The starting design was a 63-residue minibinder that laid two helices against an acetyltransferase from Bacillota. All structures and binding outcomes described here came from computation, not experiment.

Target sequence: MTIRSARVSDAKDLLAIYAPYVEKTAITFEYTVPSLSEFEHRISHTLTKYPYLVYEEDAHILGYAYASTYKARAAYDWSCEVSIYVAEEARGRHIGTKLYEALESHLQAKGICNLLACITYPNDPSVQFHSQRGYQQVAHFKKIGYKGDKWHDIIWRQKRL

Starting binder sequence: MTLVERLDEVLERLRQGYIAAVEAFDAGDPDALKVHDELTDASFATTERYIEERAKERARNGQ

Predicted complex (target, then binder):
Amino acid sequence: MTIRSARVSDAKDLLAIYAPYVEKTAITFEYTVPSLSEFEHRISHTLTKYPYLVYEEDAHILGYAYASTYKARAAYDWSCEVSIYVAEEARGRHIGTKLYEALESHLQAKGICNLLACITYPNDPSVQFHSQRGYQQVAHFKKIGYKGDKWHDIIWRQKRL
Amino acid sequence: MTLVERLDEVLERLRQGYIAAVEAFDAGDPDALKVHDELTDASFATTERYIEERAKERARNGQ
């Protein structure tokens, strides 16, 4: 197994992991699967500022994690949002733990000290995963996003590095 | 300069090169993808070494 930086050339494989989350769940509030070109640009532009990591076994990408800007104002420069997606067939194999360990280490090396995870609620597996990683709930927004003909809550969980 | 400080300078130069490669990729240069991939690999490896060397430095300083 290998954790490495995402490459723009990975975009098709990463999109294949992401697309089912868009189409079948409210885990992401995105409605439409992005085009390959749009996903390539998301990877390349994220990498100008933040780590974007993949978990790979035998030339197969099984999950990825990245950080993004929480808010633009300069006082937030030491904070970021973190996101993770694991291929459906690869869940329950500690891939998320290994990805977040590397991501948090790289973010700390960049001087970032506040990590925020936005989680559609309820989502007991994600809450348990983030709790085991040291993220604590700091907000619950009720009926904040509309998808799949219903309103969804989110929670925010925070980890200080 | 310490090794940790030197690796930090290398990381900044890699970031600058990566930004240039992203700009060329956005402009449609077909060679930019390979350069982007190579620079992201180098940046990852250098970050891993920076983390390792910083931990060694802190251990020597009792931190």

On the binder's first helix, Y18, I19 and V22 gathered around target T48, F25 lay against target V8 and E40, and D26 hydrogen-bonded to target H41 and H45. On its second helix, D37 hydrogen-bonded to target S9 and D41 formed a salt bridge with target R7. Farther along, binder F44 rested on target I3, R4, S5, L53 and H106, with T47, E48 and I51 also meeting that histidine. Each variant carried two binder edits and was compared with the best design so far.

I19M with I51S gave a large predicted loss. Methionine still lay against target T48, but serine only grazed target S105 and A109 and no longer reached H106. Removing the isoleucine's hydrophobic bulk was a plausible cause.

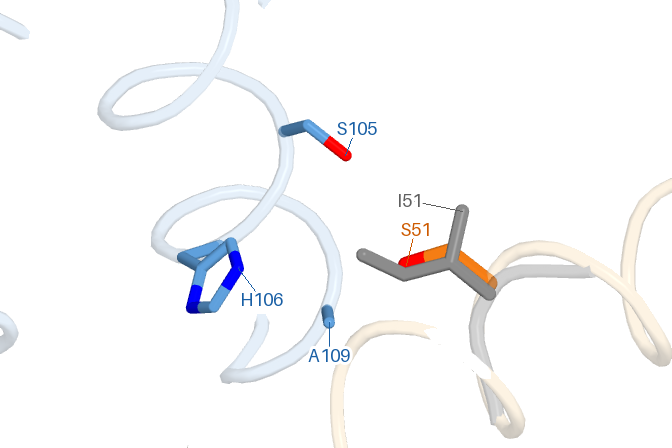
I51S beside target S105, H106 and A109, with the old side chain gray, the new one orange and target residues blue. These views use one predicted model apiece and draw its polar contacts as dashes; the discussion ignores those that don't recur across predictions.

The variant with D37Q and R54S was predicted to bind worse. Glutamine kept the hydrogen bond to target S9 but left target R7, perhaps for lack of a negative charge. Serine gave up the arginine's faint contact with target Q108 and A109.

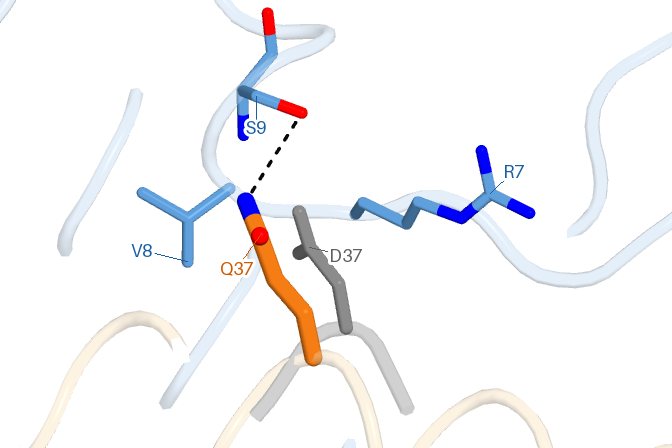
D37Q with target R7, V8 and S9.

Y18E and F44W together were predicted to destabilize the complex greatly. Tryptophan met the same target residues as phenylalanine, though its larger ring may have fitted less well. Glutamate barely reached target L47, where tyrosine had covered both L47 and T48, so lost nonpolar packing was another possible cause.

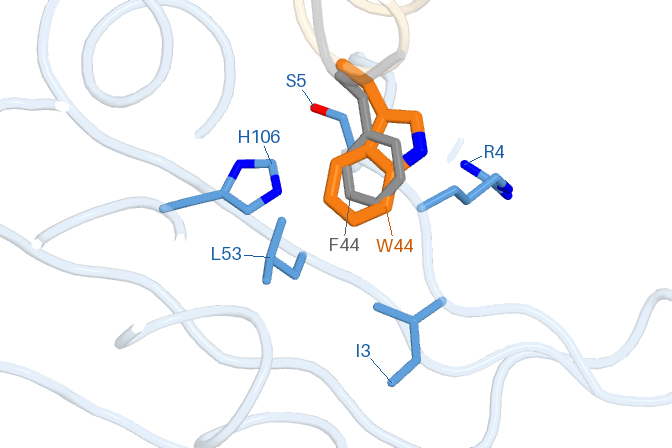
F44W among target I3, R4, S5, L53 and H106.

With R15L and D41E, the binder was far less likely to bind, by the model. It could not be placed reliably, leaving the new contacts unknown. R15 had only brushed target T48, whereas D41 had paired with target R7, a salt bridge that an extra methylene might have disturbed.

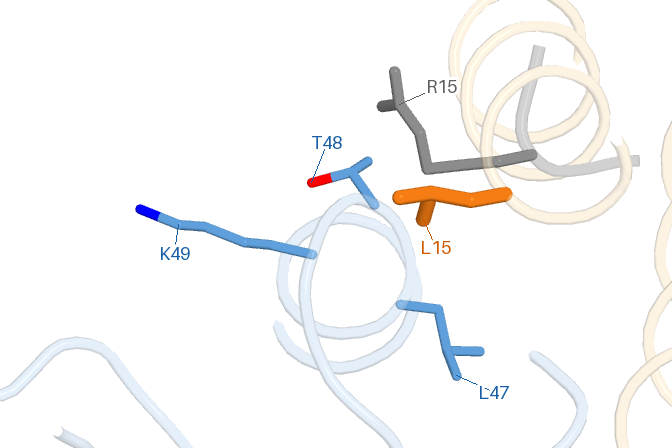
R15L near target L47, T48 and K49.

Pairing F44L with E48L brought a large predicted loss and no dependable binding position. Leucine offered neither the flat ring that had spanned target strand residues and H106 nor the carboxylate that had hydrogen-bonded to that histidine.

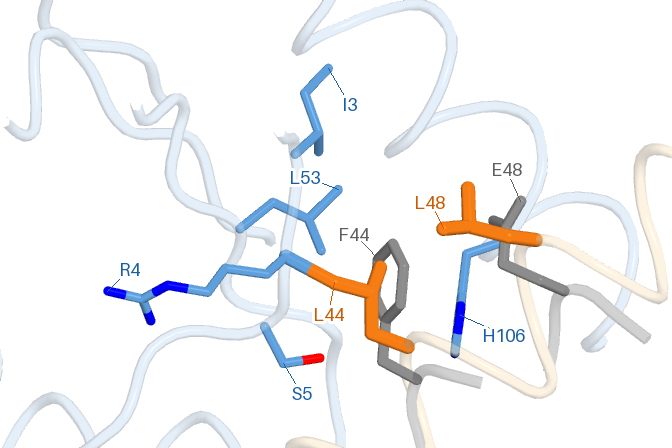
F44L and E48L with target I3, R4, S5, L53 and H106.

V22L plus D41K was predicted to bind far worse, and its placement was uncertain. Valine had sat against target S44 and T48. Lysine put a positive charge where aspartate had paired with target R7, making repulsion a reasonable suspect.

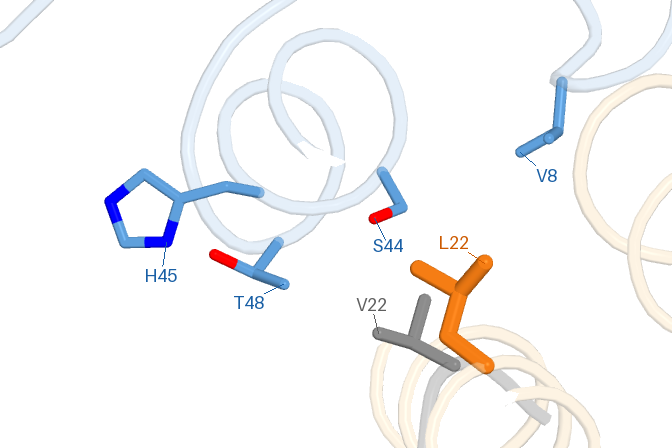
V22L near target V8, S44, H45 and T48.

R15E and L33Q produced a predicted loss. Glutamate skimmed target T48 as arginine had, and glutamine kept leucine's contacts with target V8 and S9. The contacts did not explain the result, although a polar amide may suit valine less well.

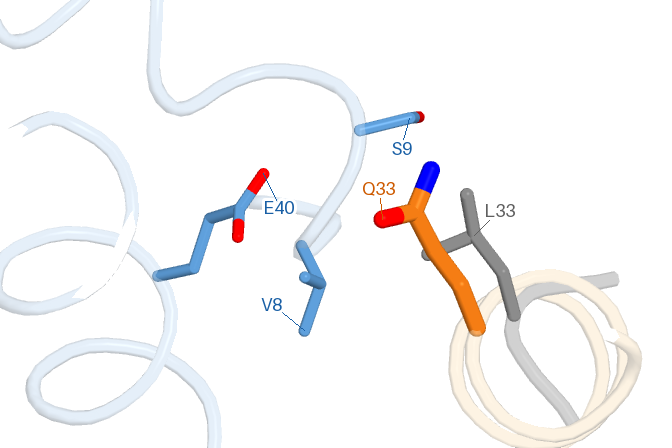
L33Q beside target V8, S9 and E40.

Y18I combined with F25Y yielded a predicted gain. Isoleucine kept contact with target T48 but not L47. Tyrosine, which adds a hydroxyl to the ring, hydrogen-bonded to target E40 and lay against target H41, while binder E48 gained packing on target H106. The new hydrogen bond may have helped, but neither edit was tested alone. Both were carried forward in the new best design so far.

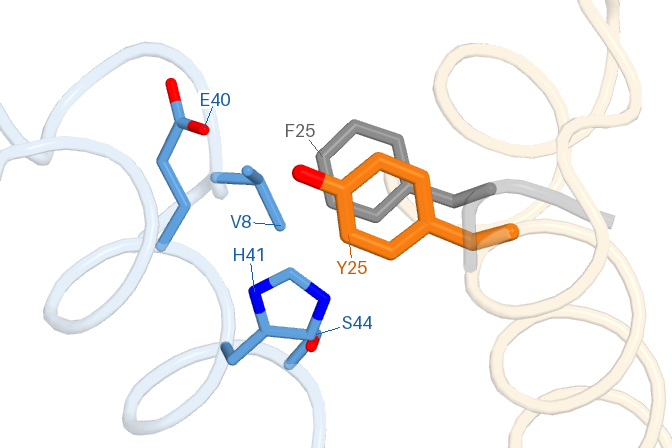
F25Y with target V8, E40, H41 and S44.

The next variant, L33Y with E48R, was much less likely to bind, by the model, which found no convincing arrangement for the pair of proteins. Leucine had rested on target V8 and glutamate had hydrogen-bonded to target H106. Both replacements were bulkier, and arginine also reversed the charge beside the histidine.

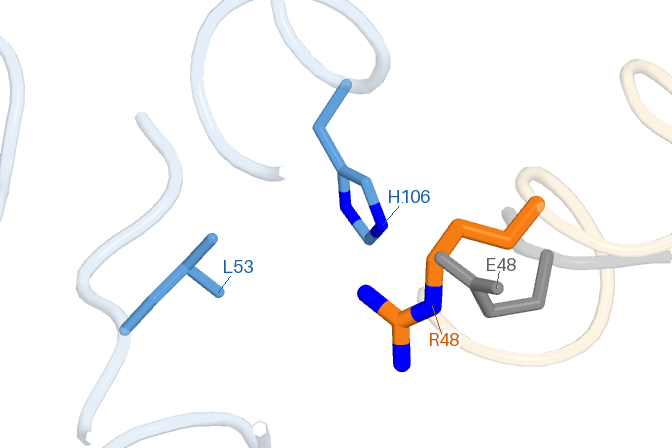
E48R near target L53 and H106, with the variant overlaid on the earlier design's pose.

For F44Y with E48M, the predicted loss was large. No trustworthy complex emerged. Tyrosine added a hydroxyl to the ring that had rested on target I3 and L53, while methionine could not reproduce the carboxylate's hydrogen bond to target H106.

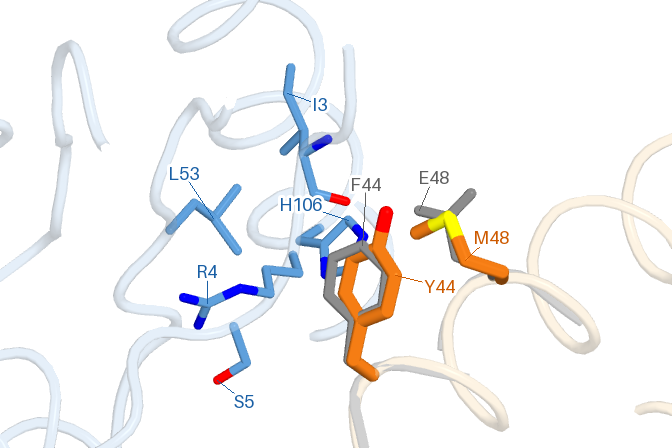
F44Y and E48M with target I3, R4, S5, L53 and H106, the variant superimposed on the earlier design's pose.

E48D and I51V were predicted to destabilize the complex severely, and the binder's position was unresolved. Each edit kept the chemistry but removed one carbon from a side chain touching target H106, which suggested that reach mattered here.

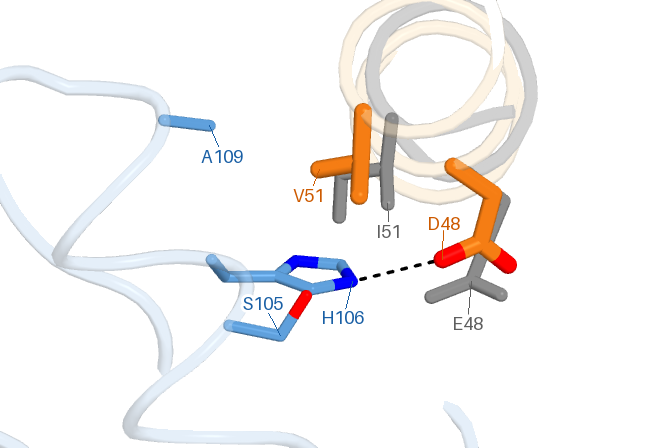
I51V and E48D beside target S105, H106 and A109.

A variant carrying F44L and R54Y was predicted to bind much worse. It too lacked a reliable placement. Since R54 had scarcely touched target Q108 and A109, losing the broadly engaged ring at binder position 44 seemed the likelier cause.

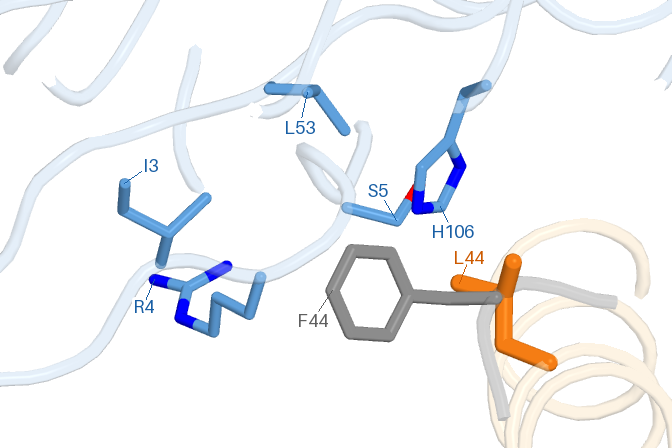
F44L among target I3, R4, S5, L53 and H106, with the variant set onto the earlier design's pose.

V22Y with H36W led to a large predicted loss. Tyrosine kept valine's contacts with target S44, H45 and T48 and added a hydrogen bond to target H41. Tryptophan, like histidine, met target V8, S44 and L47. Elsewhere, hydrogen bonds from binder D26 to target H45 and from binder D37 to the target V8 backbone disappeared, so the bigger rings may have displaced their neighbors.

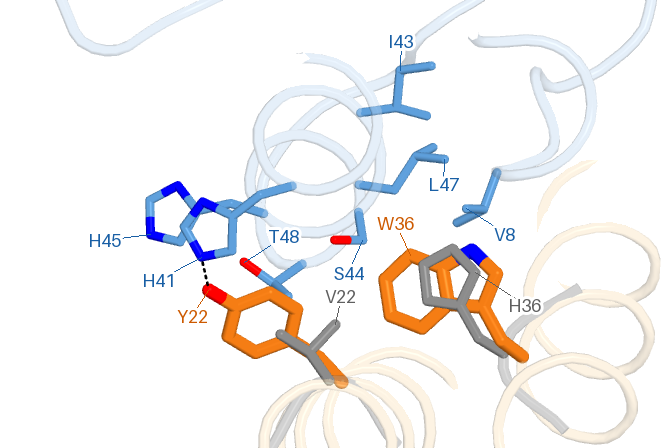
V22Y and H36W with target V8, H41, I43, S44, H45, L47 and T48.

H36D and F44K left the binder far less likely to bind, by the model, with no credible docking position. Both swapped a ring for a charged group where the target presented nonpolar side chains: V8 and L47 for the first, I3 and L53 for the second. Burying those charges would probably have been costly.

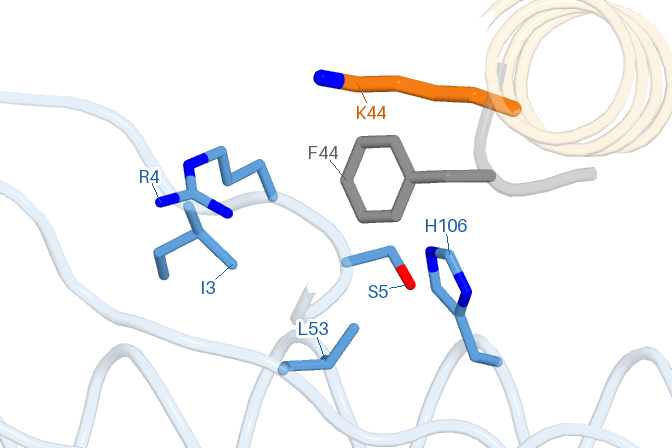
F44K near target I3, R4, S5, L53 and H106, shown with the variant aligned to the earlier design's pose.

Together, V22A and S43E were predicted to stabilize the complex. Alanine only lightly touched target S44 and T48, and binder position 43 had no lasting target contact before or after. However, binder I18 now lay against target L47 and binder H36 hydrogen-bonded to target S44, although binder R15 came close to the like-charged target K110. The helices may have settled differently, or the two helix-favoring residues may have steadied the fold. This became the best design so far, with both edits retained.

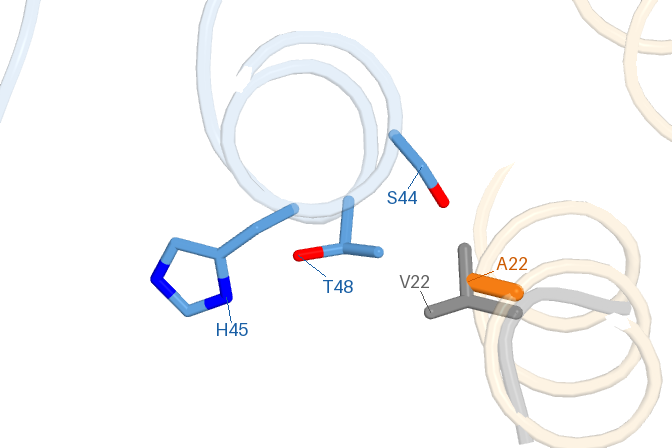
V22A beside target S44, H45 and T48.

A22H with D37E was predicted to bind about equally well. Histidine hydrogen-bonded to target S44 and lay against H45 and T48. Glutamate kept contact with target R7 and S9, trading a backbone hydrogen bond at V8 for one at S9. Binder I18 and H36 lost their packing on target L47 and V8, respectively, perhaps offsetting the additions. The edits were not kept.

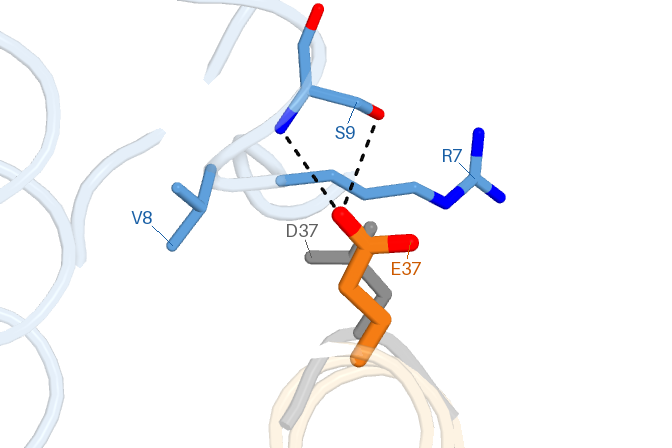
D37E with target R7, V8 and S9.

A predicted loss followed I19S and E48T. Serine hardly reached target T48, which isoleucine had covered, and threonine lost glutamate's hydrogen bond and most of its contact with target H106. Both were probably too short for their partners.

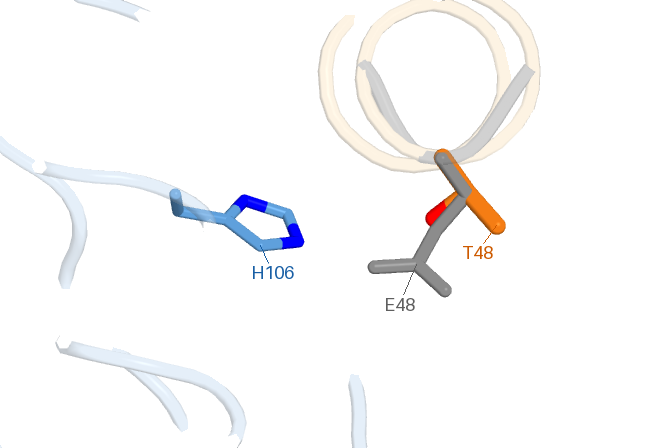
E48T next to target H106.

The D41N and F44Y variant was predicted to bind worse. Neutral asparagine lost the salt bridge to target R7, and binder D37 lost its hydrogen bond to target S9. Tyrosine hydrogen-bonded to the target I3 backbone and kept the ring's other contacts, which apparently did not compensate.

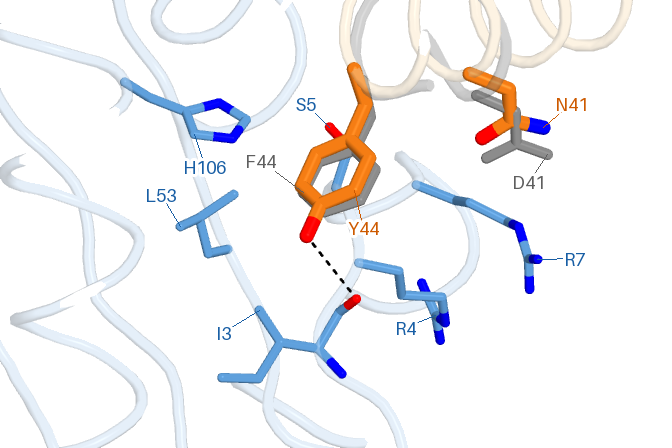
F44Y and D41N with target I3, R4, S5, R7, L53 and H106.

The best design overall carried Y18I, V22A, F25Y and S43E. It was predicted to bind far better than the start, with a confidently modelled interface.

Final binder sequence: MTLVERLDEVLERLRQGIIAAAEAYDAGDPDALKVHDELTDAEFATTERYIEERAKERARNGQ

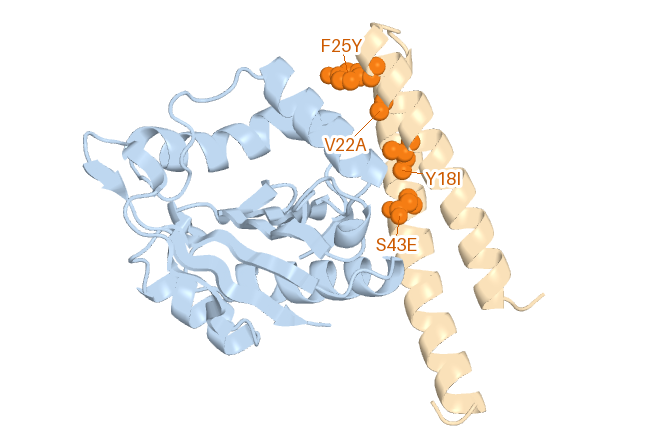
The final complex, with the target pale blue, the binder pale orange and side chains that differ from the start as orange spheres.

Because edits came in pairs, preferences at single positions remain inferences. On the binder's second helix, the predictions favored phenylalanine at 44 against target I3, L53 and H106, with glutamate at 48 and isoleucine at 51 reaching that histidine. They also favored aspartate at 41 for target R7, an acidic residue at 37 for target R7 and S9, and leucine at 33 and histidine at 36 against target V8.

On the first helix, they favored isoleucines at 18 and 19 over the target's L47 and T48 patch, and tyrosine at 25 bonding to target E40, beside D26 bonding to target H41. Position 22 accommodated alanine or, alongside D37E, histidine. The changes to avoid were replacements at 41, 44, 48 or 51, even conservative ones, and polar substitutions at the nonpolar contacts, since every variant containing one brought a predicted loss.